Nanobody mutations at the surface of a glutathione-dependent peroxiredoxin

The surface that the nanobody covers on its target, a glutathione-dependent peroxiredoxin from Paracoccaceae, consists mostly of loops. A largely hydrophobic stretch lies beside the more polar start of a helix, with a loop from near the C terminus close by. All structures and outcomes described here come from computational prediction, and none has been measured in the laboratory.

The target sequence is: MSIKPGDRLPEATLTRLSANGPDPVKLSDLTTGRKVVIFGLPGPFTGTCSTSHLPSFMRTAQAFKDKGVDEIICIAVNDAWVMDAWDKATGAGAAGVTLLADHASELTKALGQELTVPAIGFFSRSKRFALVAEDGVITHLQEEVAPGACDLTTGETLLSAL

The starting nanobody, numbered sequentially along its chain, is: EVQLLESGGGEVQPGGSLRLSCAASGFTVRTSILSWYRQAPGKQREWVSTIDKSGYLMYAESVKGRFTISRDNAKNTLYLQMSSLRAEDTAVYYCAKLELLNPRDPDDFHLYWGQGTLVTVKP

Structure prediction before any mutation:
């Protein structure tokens, strides 16, 4: 299944950590009637994700809001506790980037972004991607081409495509 | 320059066998992490099998017991021996080399790909 601009975002349930443990978060509750950025990456606490990809959206968060983006959402295939710890370590939430766990790879697989590289322990993780959706319809999708790259999917590059 | 060239694809009957080859140049297969992936028409590319630097073998559940990954260090070639082939095994098969660009950072890696070889299992 290949997702592209013009397609509707799949239904999916993500999780985030609350005072009472992990809470379900329906993707449609975030996207209905809203303009959102969703980006995905292989893992919290990994180097490129922590030093390049996530910070690029933290830096550009206000510029996205100035263009009518209601929320900037980062997903990764992990549990809500790891995502919460990563939020605390990076300051992402304070900078306007919402971190959500795609704990079962449900959204990742439905978007066609699954990454499995067993030798490094990556099973059903997310490739590096970034998209914009308006009322649940994808309007822009960026995926990396060059190996190991964090270039086409950065906040700056996605912002320039708007 | 890392190059990977797959061969040995073709048309087979259900239950048949094929051996795929991946000739490598620009690196040594003995000390590399090498994999086979496949992509059926209209589907995402999926992992099939891996051989690591120590010779440890890994297989996707859908191919366990039917496929065998191996390498020939003298010929610098990776192989996939496929048996008991089924219609769902029809795909373009890709040989891949994993390079860790930063050994302390697992998300800083690159997969080098071959051009692929088509395997068609008749219905």
């Amino acid at each position: 299944m290949s997702i592209k601009p013009g397609d509707r975002l799949p239904e999916a349930t993500l999780t985030r950590l609350s005072a009472n443990g992990p809470d379900p978060v329906k993707l449609s509750d975030l996207t209905t009637g809203r303009k959102v950025v969703i980006f995905g990456l292989p893992g919290p606490f990994t180097g490129t994700c922590s030093t390049s990809h996530l910070p690029s959206f933290m830096r550009t968060a206000q510029a996205f809001k100035d263009k009518g983006v209601d929320e900037i959402i980062c997903i990764a295939v992990n549990d809500a506790w790891v995502m919460d710890a990563w939020d605390k370590a990076t300051g992402a939430g304070a900078a306007g980037v919402t971190l959500l766990a795609d704990h079962a790879s449900e959204l990742t697989k439905a978007l066609g972004q699954e990454l499995t590289v067993p030798a490094i322990g990556f099973f059903s993780r997310s490739k590096r991607f970034a998209l914009v959706a308006e009322d649940g319809v994808i309007t822009h999708l960026q995926e990396e081409v060059a190996p190991g790259a964090c270039d086409l999917t950065t906040g700056e590059t996605l912002l320039s495509a708007l | 320059e890392v190059q990977l060239l797959e061969s040995g694809g073709g048309e087979v009957q259900p239950g048949g066998s094929l051996r795929l080859s991946c000739a490598a140049s620009g690196f040594t297969v003995r000390t590399s992490i090498l994999s086979w992936y496949r992509q059926a028409p209209g589907k995402q590319r999926e992992w099939v099998s891996t051989i690591d630097k120590s010779g440890y073998l890994m297989y996707a559940e859908s191919v366990k017991g039917r496929f065998t990954i191996s390498r020939d260090n003298a010929k610098n070639t990776l192989y996939l021996q496929m048996s008991s082939l089924r219609a769902e095994d029809t795909a373009v098969y890709y040989c891949a080399k994993l390079e860790l660009l930063n050994p302390r950072d697992p998300d800083d890696f690159h997969l080098y790909w071959g051009q692929g070889t088509l395997v068609t299992v008749k219905p």

At the outset, the binder's framework residues Y37, Q44 and W47, together with I33 of CDR1 and M58 of CDR2, meet the target loop between G112 and A119. CDR3 covers the target's nonpolar L115, V117, I120 and F122, and also reaches P147, R128 and the segment from T46 to C49.

The first mutant combines M58W and L98M, replacing residues that rest against the target's P118 and V117, respectively. It is predicted to destabilize the complex severely, and no reliable binding arrangement emerges. Tryptophan may be too bulky, or methionine may fit less well than branched leucine, but the two effects cannot be separated.

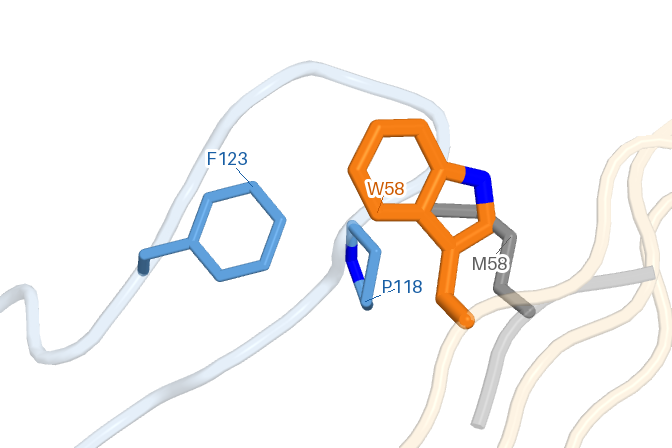
M58W near target P118 and F123, with the old side chain in gray, the new one in orange and target residues in blue. Here and below, any dashes link polar atoms that lie close in one sampled model; the text goes by what most predictions agree on, which may be fewer bonds.

The next mutant, also made from the starting design, carries L101R and H110N in CDR3. L101 has no consistent partner, while H110 lies against target P147. This pair is predicted to stabilize the complex and is carried forward. R101 still lacks a steady contact and N110 only grazes target A146, but binder W47 now meets target F123, F109 reaches target P147, and D107 gains a hydrogen bond to target T48. The benefit may therefore be indirect, arising as other side chains settle.

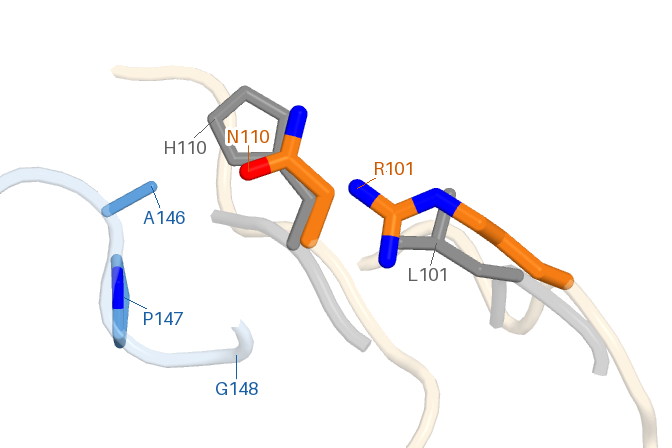
H110N and L101R, shown with target A146, P147 and G148.

On this background, F109L shrinks a CDR3 side chain that touches the target's L115, V117, I120, P147 and G148. The prediction is a large destabilization, and the binder can no longer be placed with confidence. Since leucine is also hydrophobic, the size and flat shape of the phenyl ring probably matter in spanning the two target loops.

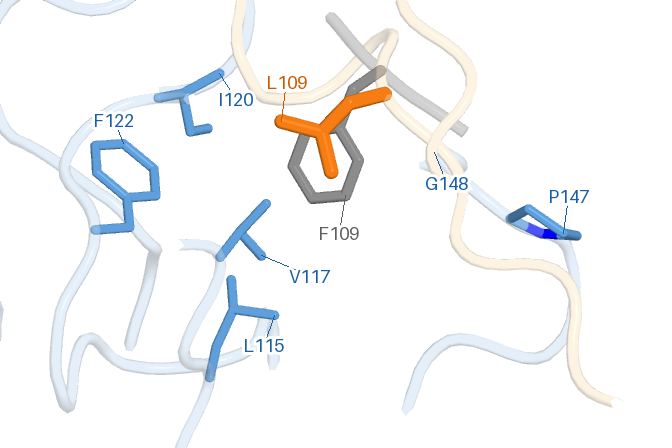
F109L among target L115, V117, I120, F122, P147 and G148.

I33L and D107H come together. I33 contacts target A119, whereas D107 hydrogen bonds to target T46 and T48 and to the backbone of T48 and C49, and forms a salt bridge with R128. The mutant is predicted to destabilize the complex greatly and yields no dependable model. Loss of the carboxylate is a plausible cause, because backbone NH groups at the start of a helix suit an anion, although I33L may contribute.

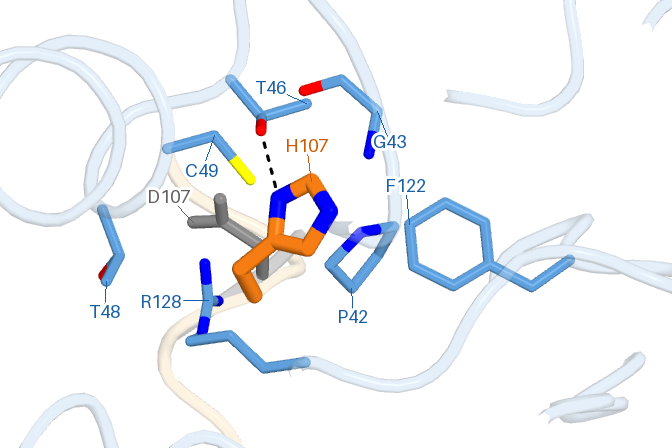
D107H with target P42, T46, T48, C49, F122 and R128.

Another mutant joins I33F, again at the contact with target A119, to D105S, where the CDR3 aspartate lies on target G47 and hydrogen bonds to its backbone. Strong destabilization is predicted, with the bound geometry uncertain. Phenylalanine could crowd the alanine, and serine could be too short to keep the bond, but neither mutation is tested alone.

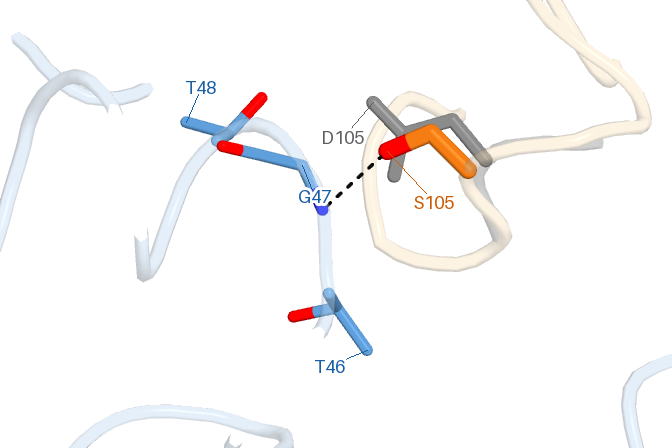
D105S beside target T46, G47 and T48.

L98M is then paired with D105L, altering the residues that meet target V117 and G47. Together they are predicted to destabilize the complex sharply, leaving no trustworthy contacts to inspect. A leucine side chain cannot make the aspartate's hydrogen bond, which may explain part of the loss. L98M is also suspect, having appeared in the first mutant, but it is not isolated in either.

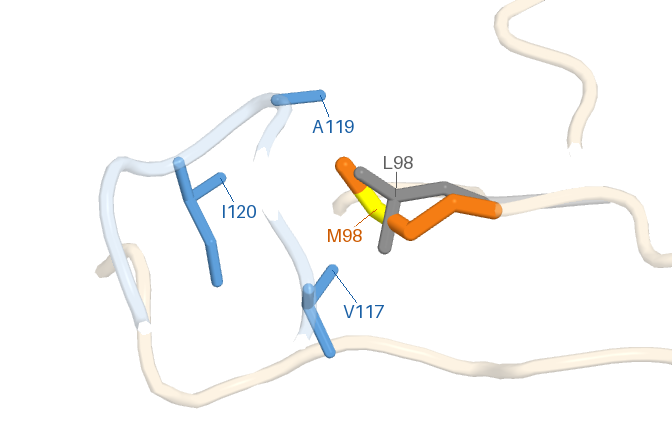
L98M beside target V117, A119 and I120.

T28S in CDR1 and Y56K in CDR2 change residues with no persistent contact with the target. The combination is predicted to stabilize the complex and becomes the best design so far, retaining L101R and H110N. Neither new residue engages the target steadily, though a hydrogen bond appears between the backbones of binder F109 and target G148. The contacts do not explain how either mutation brings this about.

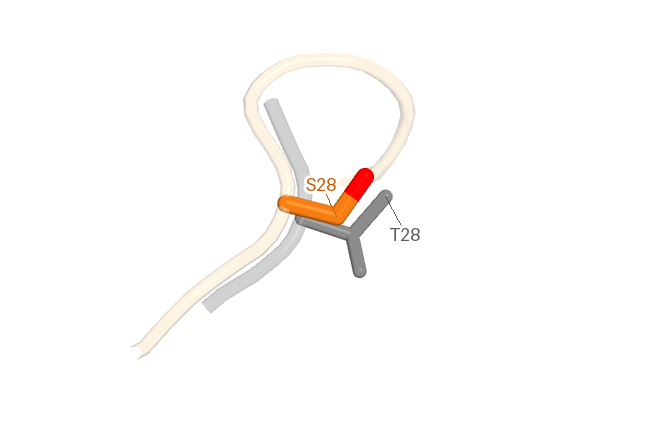
T28S, with no target residue near enough to be drawn.

From this design, P106I and D107H replace adjacent CDR3 residues. The proline sits against target I120 and F122, and the aspartate holds its polar network with target T46, T48, C49 and R128 while touching P42 and F122. The pair is predicted to destabilize the complex. I106 only brushes target I120, and H107 bonds to T46 and touches G47 without the salt bridge or the other hydrogen bonds. Binder D105 also loses its bond to the backbone of target T48. Both looser packing and the depleted network could be responsible.

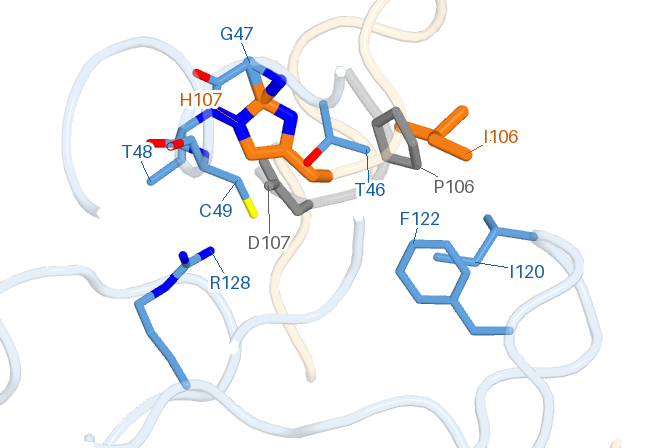
D107H and P106I with target T46 to C49, I120, F122 and R128.

L111T changes a CDR3 leucine that leans on target P147. On its own, it is predicted to destabilize the complex substantially. Threonine finds no steady partner, and the losses spread: binder Y37 gives up its bond to the backbone of target T116, P106 its contact with target I120, and D107 its bond to target T46. The longer, nonpolar leucine seems to help seat the whole binder.

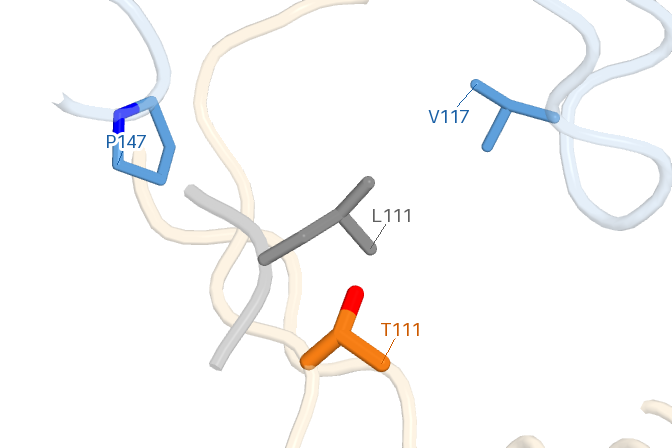
L111T near target V117 and P147.

L98Q puts an amide in place of the leucine that covers target V117. The computed result is a much less stable complex. Q98 merely skims target V117, P118 and A119, and the binder shifts. Its T50 and D105 gain contacts with target P118 and T48, respectively, and its R104 forms a backbone bond with target G47. Meanwhile, binder Y37 and D105 lose their bonds to the backbone of target T116 and G47, and Q44 leaves target G112. A polar group is probably a poor match for the valine, which offers it no side-chain hydrogen bond.

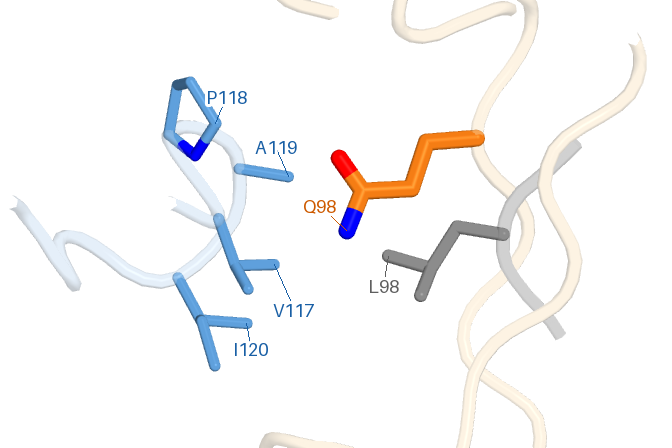
L98Q along target V117, P118, A119 and I120.

P106Q replaces the proline lying against target I120 and F122. This mutation is predicted to stabilize the complex, and it joins the best design so far. Q106 keeps the contact with F122, reaches target T46 and hydrogen bonds to the backbone of I120. Binder D107 gains a bond to the backbone of target G47, although the bonds from D105 to the target's T48 backbone and from F109 to its G148 disappear. Glutamine probably suits this site because its methylene groups can pack while its amide finds a backbone partner.

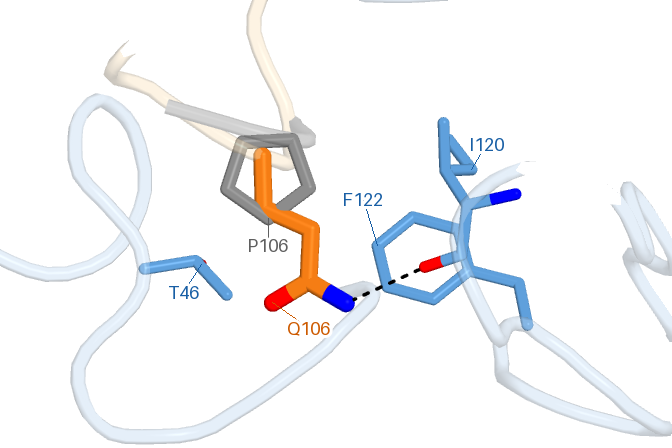
P106Q with target T46, I120 and F122.

With Q106 in place, L98W enlarges the residue on target V117, and N110L replaces an asparagine in marginal contact with target P147. The mutant is predicted to destabilize the complex heavily, and its binding mode is unresolved. The indole may not fit the space that leucine fills, though an effect of N110L cannot be excluded.

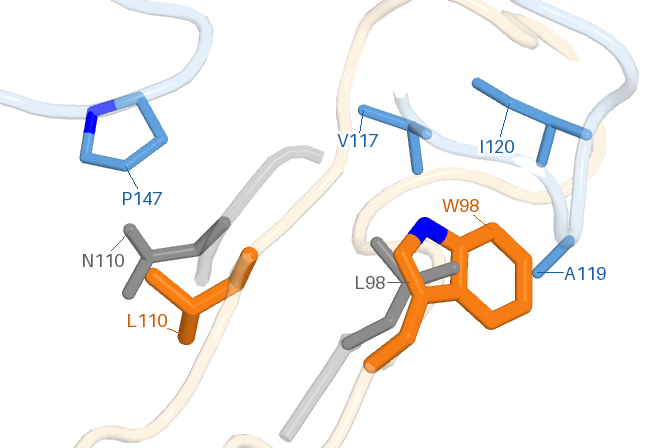
L98W and N110L with target V117, A119, I120 and P147.

L34M changes a CDR1 residue without a regular target partner, and Q106Y, made alongside it, removes the glutamine that meets target T46, F122 and the I120 backbone. A large loss of complex stability is predicted. M34 makes no steady contact, and Y106 rests on target I120 without the hydrogen bond. Binder D107 loses contact with target P42, while D105 regains its bond to the target's T48 backbone. The rigid ring probably cannot reproduce glutamine's interactions, but L34M could also act through the nanobody's fold.

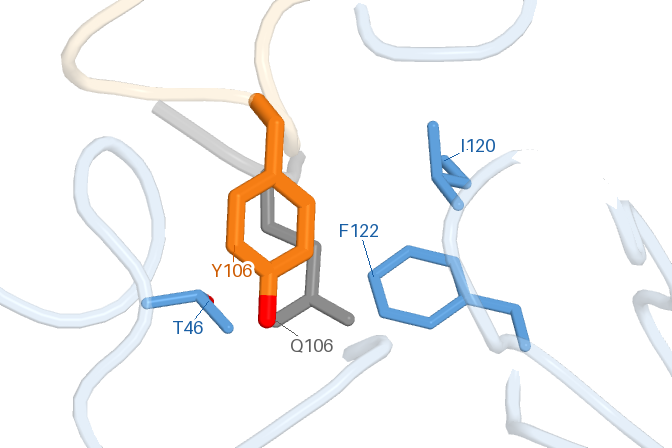
Q106Y with target T46, I120 and F122.

D107F and F109M alter both the aspartate at the start of the target helix and the ring spanning target L115, V117, I120, F122 and P147. They are predicted to destabilize the complex greatly. F107 lies against target T46, I120 and F122 and bonds to G47 through its backbone, while M109 reaches only V117 and I120. Binder Q106 trades its T46 contact and I120 bond for a contact with target G47, which D105 leaves, and D108 bonds to target T48. The new nonpolar contacts apparently cannot make up for the missing carboxylate and the reduced coverage at position 109.

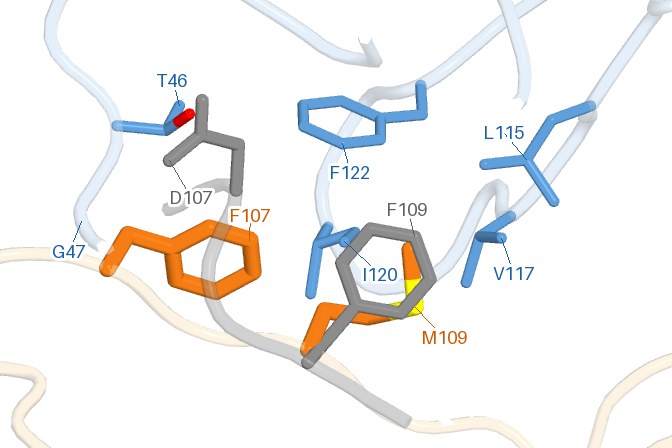
D107F and F109M with target T46, G47, L115, V117, I120 and F122, the old binder superimposed on the new pose.

D107E keeps the charge but adds a methylene to the side chain that engages target T46 to C49 and R128. The mutation is predicted to destabilize the complex. E107 makes only glancing contact with target G47 and T48. Binder D108 gains a bond to target T48, but D105 leaves target G47, and Q106 loses target T46 and its bond to I120. The site thus appears to select for aspartate's length, with negative charge alone being insufficient.

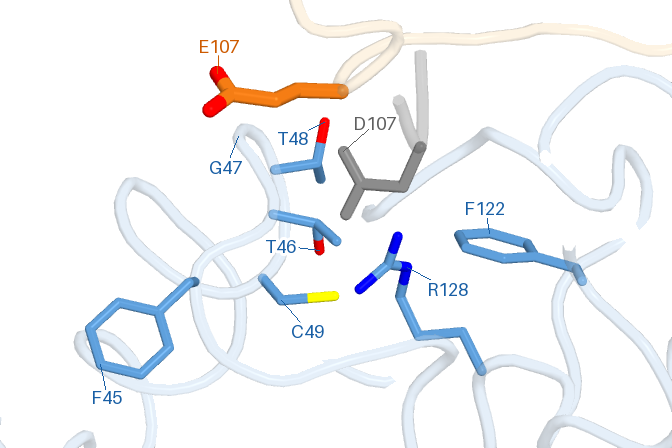
D107E with target F45 to C49, F122 and R128.

N110P introduces a proline where asparagine scarcely reaches target P147. It is predicted to destabilize the complex strongly. P110 does pack against target P147 and G148, and binder Y112 also meets P147. However, D105 loses target G47, and Q106 loses target T46 and the I120 backbone bond. Proline's constrained backbone may reshape CDR3, gaining local contact at the expense of more valuable interactions.

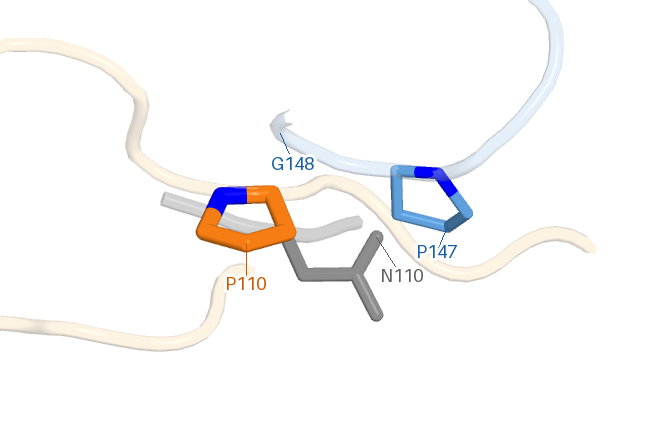
N110P beside target P147 and G148.

The best design overall carries T28S, Y56K, L101R, P106Q and H110N. It is predicted to form a far more stable complex than the starting nanobody, and its interface is modelled with confidence.

Its sequence is: EVQLLESGGGEVQPGGSLRLSCAASGFSVRTSILSWYRQAPGKQREWVSTIDKSGKLMYAESVKGRFTISRDNAKNTLYLQMSSLRAEDTAVYYCAKLELRNPRDQDDFNLYWGQGTLVTVKP

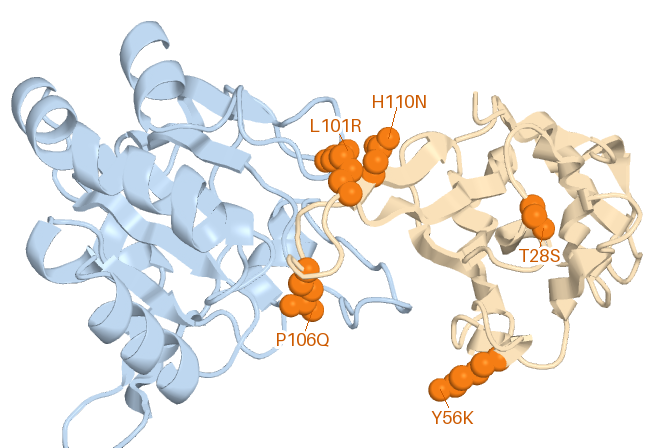
The whole final complex, with the target in pale blue, the binder in pale orange and side chains that differ from the start as orange spheres.

Against this target, the predictions favor a CDR3 that combines a precise polar anchor with well-fitted hydrophobic side chains. Aspartate at binder position 107 serves the start of the target helix and R128, and glutamine at 106 links target T46 and F122 to the I120 backbone. Phenylalanine at 109 spans the hydrophobic patch, supported by leucines at 98 and 111 on target V117 and P147. Binder I33, M58 and D105 are reasonable to retain, though they are changed only in pairs, while the contacts of Y37, Q44, W47 and L100 remain untested. The substitutions at 28, 56, 101 and 110 are favored as pairs, with little direct contact to explain why. The predictions argue against lengthening or neutralizing D107, shrinking F109, making 98 or 111 polar, and placing proline at 110, even where such a change creates new contacts.